User: How does a nanobody grip a surface where greasy side chains lie scattered among charged ones, across several strands and a neighbouring helix? That is the problem posed by this site on sorting nexin-3 (SNX24) from Vairimorpha.

The target is: MHLLKEEIIEGYISGSKCVSNSYTVYEIIIVTNIPNMKNHQVIYKRYSEFRDLHEQVKKEIKELPTFPKKKFWKLKEEIIKERILRFNFYIKYLCMLITKKEINEECKERILKFIRK

The starting nanobody is: QVQLQESGGGLVQAGGSLRLSCAASGSIFSIGIMGWYRQAPGKEREFVAGIAPSGLPFYADSVKGRFTISRDNAKNTVYLQMNSLKPEDTAVYYCAVQGELVYNPATGSFRYYKYWGQGTQVTVSS

Folding the sequences together gives this model.
Amino acid sequence: MHLLKEEIIEGYISGSKCVSNSYTVYEIIIVTNIPNMKNHQVIYKRYSEFRDLHEQVKKEIKELPTFPKKKFWKLKEEIIKERILRFNFYIKYLCMLITKKEINEECKERILKFIRK
Amino acid sequence: QVQLQESGGGLVQAGGSLRLSCAASGSIFSIGIMGWYRQAPGKEREFVAGIAPSGLPFYADSVKGRFTISRDNAKNTVYLQMNSLKPEDTAVYYCAVQGELVYNPATGSFRYYKYWGQGTQVTVSS
Repeated sequence: MHLLKEEIIEGYISGSKCVSNSYTVYEIIIVTNIPNMKNHQVIYKRYSEFRDLHEQVKKEIKELPTFPKKKFWKLKEEIIKERILRFNFYIKYLCMLITKKEINEECKERILKFIRK
Repeated sequence: QVQLQESGGGLVQAGGSLRLSCAASGSIFSIGIMGWYRQAPGKEREFVAGIAPSGLPFYADSVKGRFTISRDNAKNTVYLQMNSLKPEDTAVYYCAVQGELVYNPATGSFRYYKYWGQGTQVTVSS
């Protein structure tokens, strides 16, 4: 019996942590069957790391979600909640593009490098 | 509110098999990652297996190749097939599902709430 198995990657924000009264990291769960990757991993990324990824991919991905901007007027809790929701959609979208093979190999590797520590 | 009911636990000889079920009922607004955890006496609760919304499974190293997680979305049920059981697998097994996003003001952190079942005992005798 011969089964064809599609390569799938999924990513989700599972929460946030405050690091030493300094900054917030967003917890990302990654589940995948891509060869040479862990099937399940938890990674931590801060806002600036998401910003750097966005800058690396924005030229090559035509329909990106709006990236969250700095907000000085909102409570810290409100900013973090908004970023969780926005980064969750952002990471899910990028993972969907990889799964559906809707981006070139170079852009795919930039996203996977972000996921790899 | 979500209610989880585990079943299928029991006493089994080493090398044997059991199949656990976890039925979810109540107001289920989101189908996220579902999973199984276990807790042996005097030990912390530990992760066993999880399953993503796509159906993609993932496992703790200690159970890989022996345990299989699956889900039936129509029945809101997750299963854990446990083969080649060892005495070290003896524990109370808990089902868990992801719930709502919750803020903890003491830590300044957000985390998804986790609904837990009441547990089912698995005992593996040598």

Model: It has to cover the nonpolar patches without stranding polar groups away from water. Every structure and effect described here comes from computational prediction, not measurement. Numbering runs sequentially along each chain, without an antibody scheme.

User: Binder Gln98, in CDR3, has no steady contact with the target. Is the binder improved by Gln98Arg?

Model: It appears so: predicted binding strengthens, and Arg98 is carried forward. The arginine only grazes target Tyr12 and Ile13. Its longer reach may help, but such faint contact hardly explains the gain.

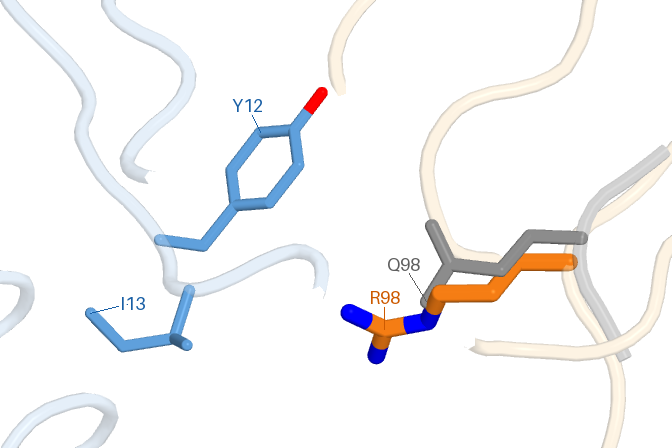
Gln98Arg near target Tyr12 and Ile13, with the old side chain gray, the new one orange and target residues blue. In every panel, a dashed line is a polar contact in that particular model; the description keeps to bonds found in a majority of the models.

User: In CDR3, Phe110 hydrogen-bonds through its backbone to target Ser16 and rests against the helix at Glu77, Ile80, Lys81 and Ile84. Binder Tyr112 lies on target Ser14. Is Phe110Arg + Tyr112Lys going to bind worse?

Model: Yes, far worse in the prediction, so both are discarded. The model cannot place this variant with confidence. Trading aromatic rings for flexible cations probably removes important packing, though the blame cannot be divided between them.

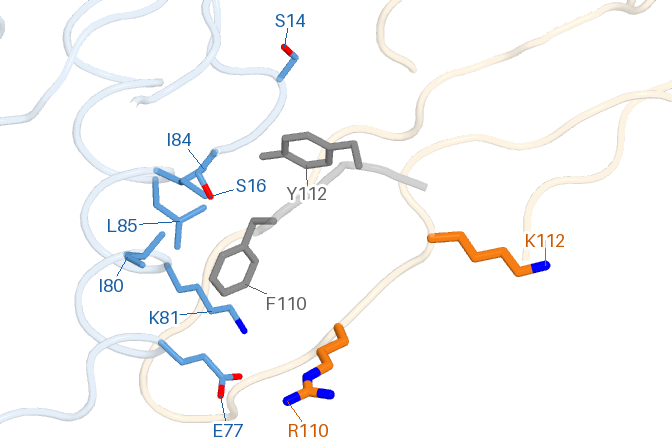
Phe110Arg + Tyr112Lys laid onto the earlier design's pose, with target Ser14, Ser16, Glu77, Ile80, Lys81 and Ile84.

User: Leu101, also in CDR3, leans on target Ile84. A colleague thinks Leu101Glu binds more poorly than the best design so far. Is that true?

Model: The prediction agrees, by a large margin, and leucine stays. Glutamate scarcely reaches Ile84. The likely cost is losing a hydrophobic contact while putting a water-loving carboxylate beside a greasy side chain.

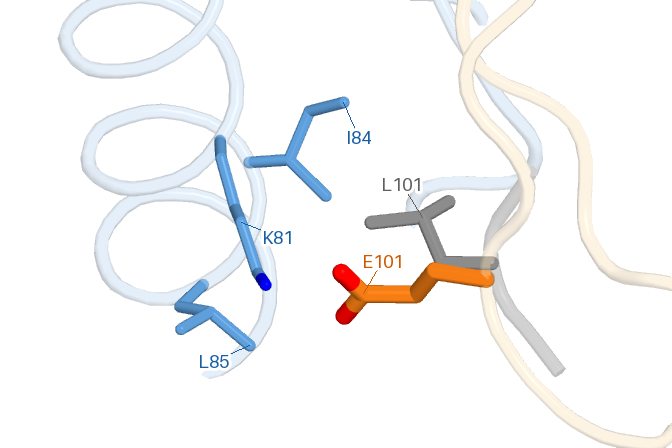
Leu101Glu beside target Lys81, Ile84 and Leu85.

User: Ile33, in CDR1, sits against target Tyr12. Does Ile33Val improve the binder?

Model: It appears not; predicted binding is essentially unchanged, so isoleucine remains. Valine still meets Tyr12, suggesting that the missing carbon contributes little.

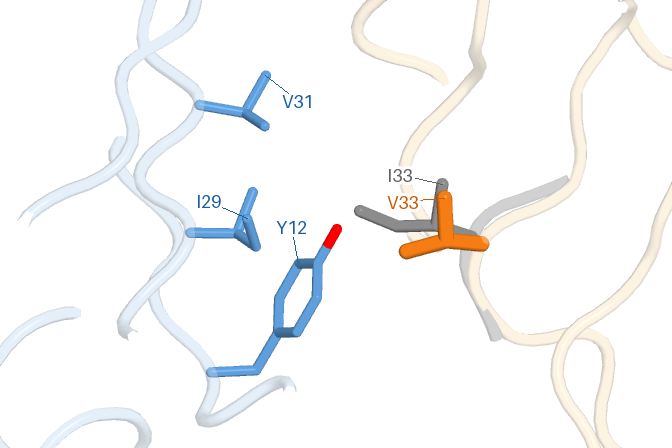
Ile33Val with target Tyr12, Ile29 and Val31.

User: Ser109, in CDR3, hydrogen-bonds to the backbone of target Ser16. Will Ser109Thr bind worse?

Model: Yes, it is predicted to, and serine is kept. Threonine touches target Ser16 and Lys17, but the hydrogen bond is gone. Its extra methyl may keep the hydroxyl from lining up with the backbone.

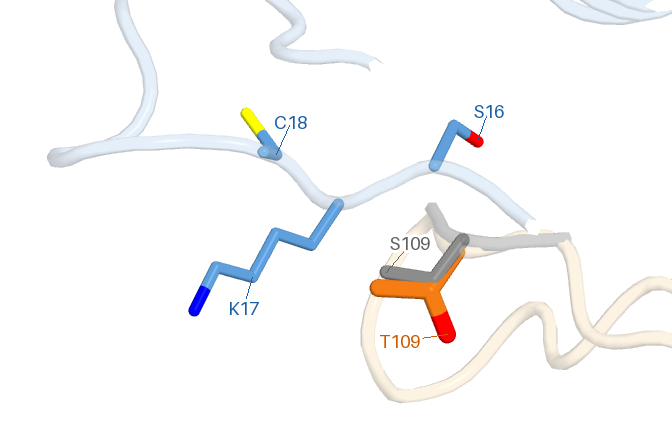
Ser109Thr beside target Ser16, Lys17 and Cys18.

User: Phe58, in CDR2, covers target Val31 and His40. Is my colleague right to expect poorer binding from Phe58Ser?

Model: Yes, modelled binding weakens, and the substitution is dropped. Serine keeps contact with His40 but loses Val31. It is presumably too small and polar to cover both as a ring does.

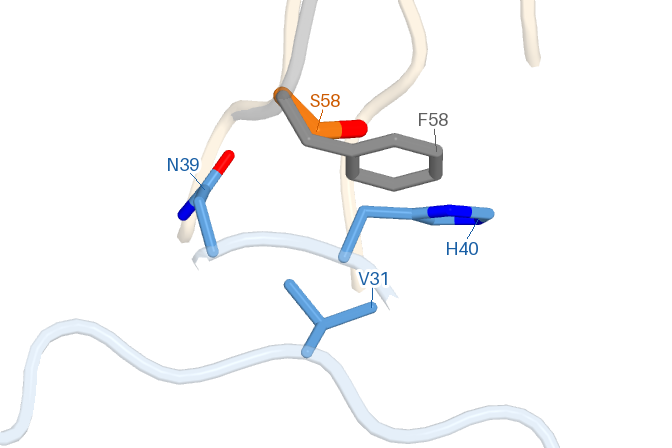
Phe58Ser with target Val31, Asn39 and His40.

User: Ala52, in CDR2, just brushes target Glu10 and Val31. Is Ala52Asn an improvement?

Model: It appears not; predicted binding worsens, so alanine stays. Asparagine hydrogen-bonds to Glu10, while binder Ser54 loses its backbone bond to that glutamate and binder Leu56 loses contact with target Asn33. One polar bond thus replaces another, and an amide may be a poor neighbour for Val31.

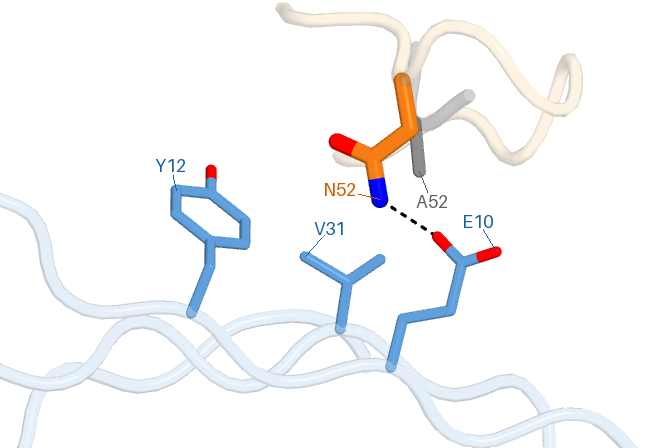
Ala52Asn among target Glu10, Tyr12 and Val31.

User: Back at binder Ile33, against target Tyr12, is Ile33Leu going to bind worse?

Model: No, about equally in the prediction, and it is not adopted. Leucine also touches Tyr12, so the branching of the side chain seems to matter little.

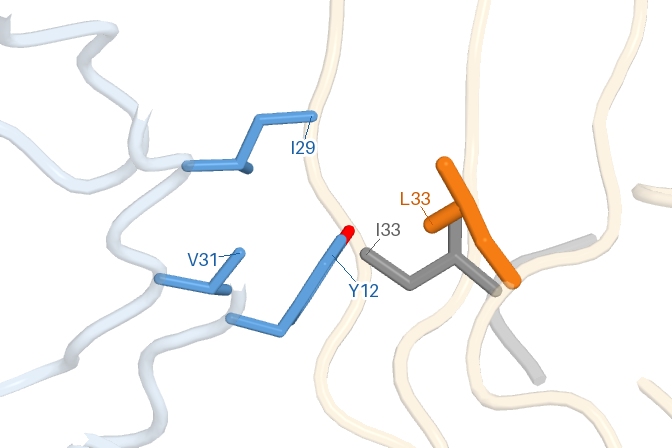
Ile33Leu with target Tyr12, Ile29 and Val31.

User: My colleague thinks Ile33Arg, putting a charge at that same Tyr12 contact, binds more poorly. Does it?

Model: No, computed binding is comparable, and isoleucine again remains. Arginine lies against Tyr12 and adds a hydrogen bond to it, with no net benefit. The position seems tolerant, perhaps because each of these side chains offers the ring some hydrocarbon.

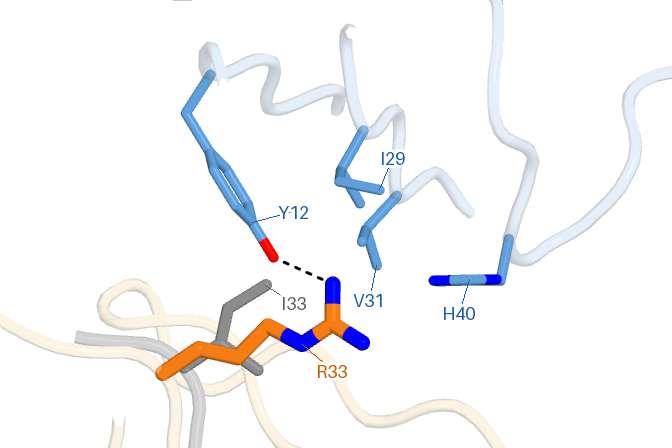
Ile33Arg near target Tyr12, Ile29, Val31 and His40.

User: Is the binder improved by Phe58Tyr, where the present ring spans target Val31 and His40?

Model: It appears so; predicted binding is stronger, and Tyr58 joins Arg98. Tyrosine keeps both contacts, and elsewhere binder Arg98 gains a hydrogen bond to the backbone of target Ile13. The new hydroxyl has no evident partner, so the benefit may come from a small shift in how the nanobody sits.

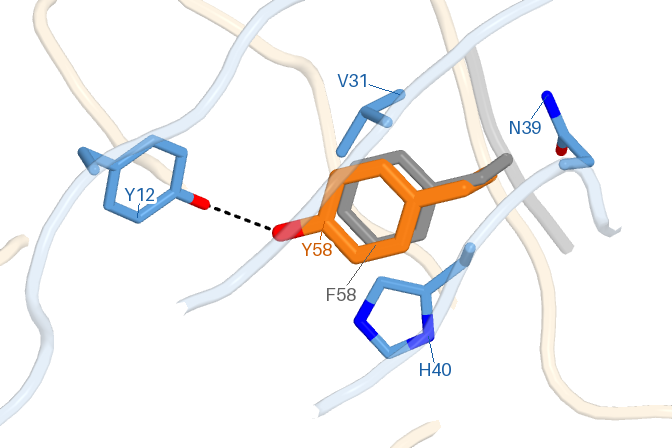
Phe58Tyr with target Tyr12, Val31, Asn39 and His40.

User: Binder Ala52 now rests against target Val31. Will Ala52Leu bind worse?

Model: No, better according to the model, and Leu52 is retained. It reaches target Glu10 and Tyr12 as well as Val31. Binder Leu56 exchanges target Thr32 for Glu10, and the backbone of binder Tyr59 gains a hydrogen bond to target Asn39.

Ser54 loses its backbone bond to Glu10, just as with asparagine, so that loss cannot explain the opposite outcomes. More likely, this space rewards nonpolar bulk over a similarly sized amide.

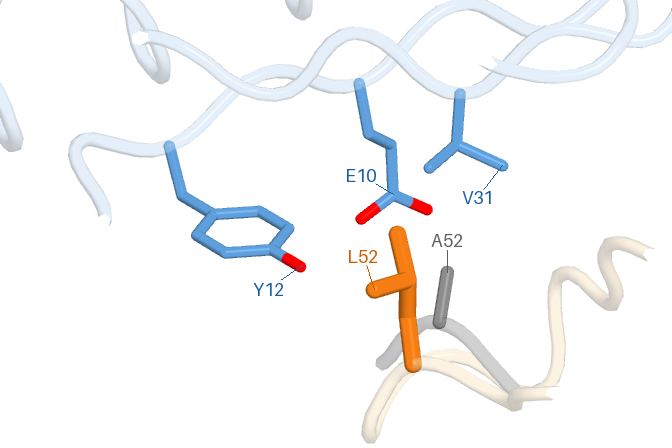
Ala52Leu among target Glu10, Tyr12 and Val31.

User: Binder Phe110 still bridges target Ser16 and the helix at Glu77, Ile80, Lys81 and Ile84. Is Phe110Tyr weaker than the best design so far, as my colleague suspects?

Model: No, predicted binding is similar, and phenylalanine stays. Tyrosine preserves those contacts and adds a hydrogen bond to the backbone of Glu77. The ring probably does the work, with the new bond merely repaying the hydroxyl's lost contact with water.

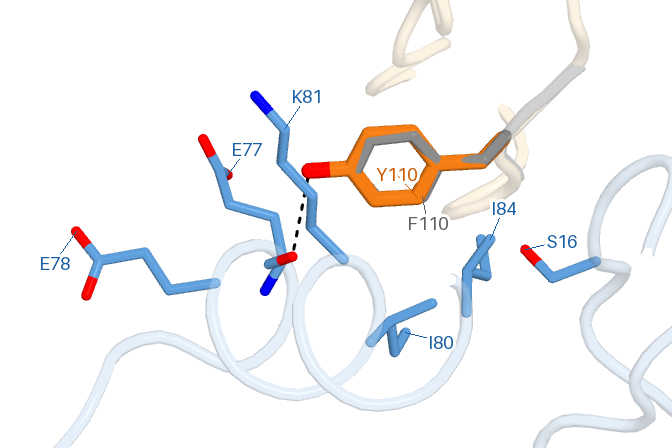
Phe110Tyr with target Ser16, Glu77, Ile80, Lys81 and Ile84.

User: Binder Tyr112 lies over target Ser14. Does Tyr112Arg alone improve things?

Model: It appears not; computed binding worsens, so tyrosine is kept. Arginine still touches Ser14 and even hydrogen-bonds to the backbone of target Ile13. The contacts do not explain the decline, though a flat ring may cover this strand better than a mobile, charged chain.

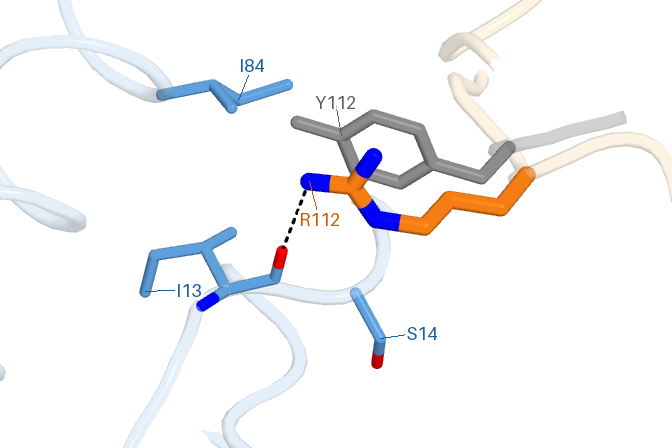
Tyr112Arg near target Ile13, Ser14 and Ile84.

User: Binder Tyr58 covers target Val31 and His40, while Gly108 in CDR3 only skims target Cys18 and Ile80. Is Tyr58Phe + Gly108Asn going to bind worse?

Model: No, it is predicted to bind better, and both substitutions are kept. Phe58 holds the same contacts, Asn108 hydrogen-bonds to the backbone of target Leu75, and binder Leu101 gains contact with target Lys81. The extra anchor for CDR3 is a plausible reason, but neither substitution is tested alone in this background, so the credit belongs to the pair.

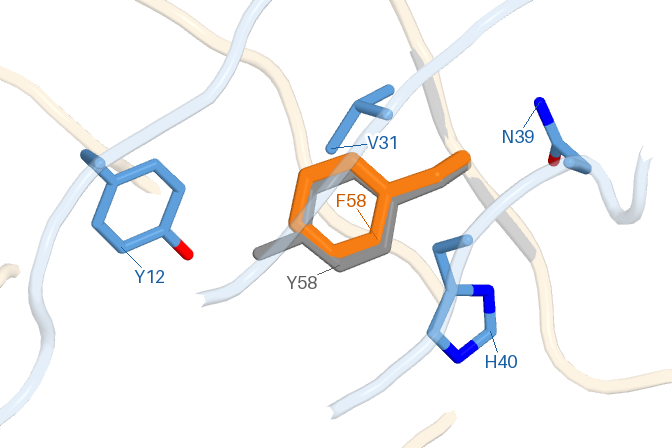
Tyr58Phe, from the design that also carries Gly108Asn, with target Tyr12, Val31, Asn39 and His40.

User: Leu56, in CDR2, nestles against target Ile8, Glu10 and Val31, and binder Asn108 has its bond to the backbone of target Leu75. My colleague expects Leu56Lys + Asn108Trp to bind more poorly. Is that so?

Model: Yes, far more poorly in the prediction, and neither is kept. No reliable binding arrangement emerges. Lysine may sit badly against Ile8 and Val31 despite the nearby glutamate, and tryptophan may crowd the loop and forfeit its hydrogen bond. Either or both could be responsible.

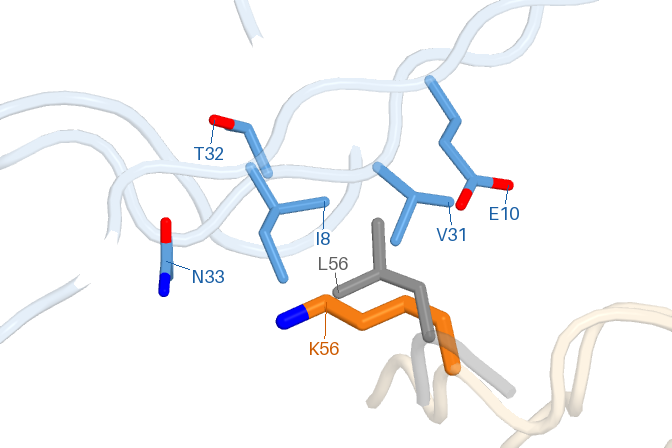
Leu56Lys, from the design that also carries Asn108Trp, with target Ile8, Glu10, Val31, Thr32 and Asn33.

User: Which design is best overall?

Model: The one with Ala52Leu + Gln98Arg + Gly108Asn, and position 58 back at phenylalanine. It is predicted to bind far better than the start, with a confidently modelled interface.

Its sequence is: QVQLQESGGGLVQAGGSLRLSCAASGSIFSIGIMGWYRQAPGKEREFVAGILPSGLPFYADSVKGRFTISRDNAKNTVYLQMNSLKPEDTAVYYCAVRGELVYNPATNSFRYYKYWGQGTQVTVSS

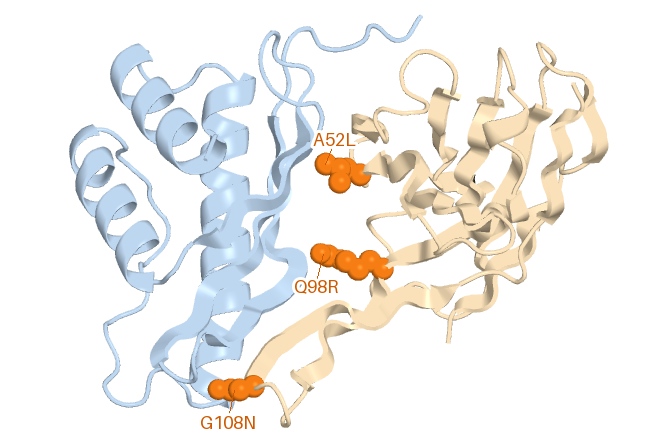
The whole final complex, with the target pale blue, the binder pale orange and side chains that differ from the start as orange spheres.

User: What does this target want from a binder?

Model: The predictions favor nonpolar cover in two areas. On the strands around target Tyr12, Val31 and His40, they favor leucine at binder position 52 and an aromatic ring at 58, with Leu56 alongside. On the helix around target Ile80 and Ile84, they favor leucine at 101 and phenylalanine or tyrosine at 110, whose backbone also pairs with target Ser16. Between these areas, tyrosine at 112 is preferred to arginine.

Polar contacts complete the modelled interface: binder Ser54 with target Glu10, Asn108 with the target's Leu75 backbone, and a salt bridge from binder Arg111 to target Glu27. Serine is favored over threonine at 109, and arginine over glutamine at 98, although Arg98 has no steady contact in the final complex. Position 33 accepts every side chain tried.

The predictions argue against glutamate at 101, serine at 58, asparagine at 52, and the paired substitutions that bring positive charge to 110 and 112 or lysine and tryptophan to 56 and 108. An added hydrogen bond is no guarantee of better predicted binding here, so preserving the nonpolar fit comes first.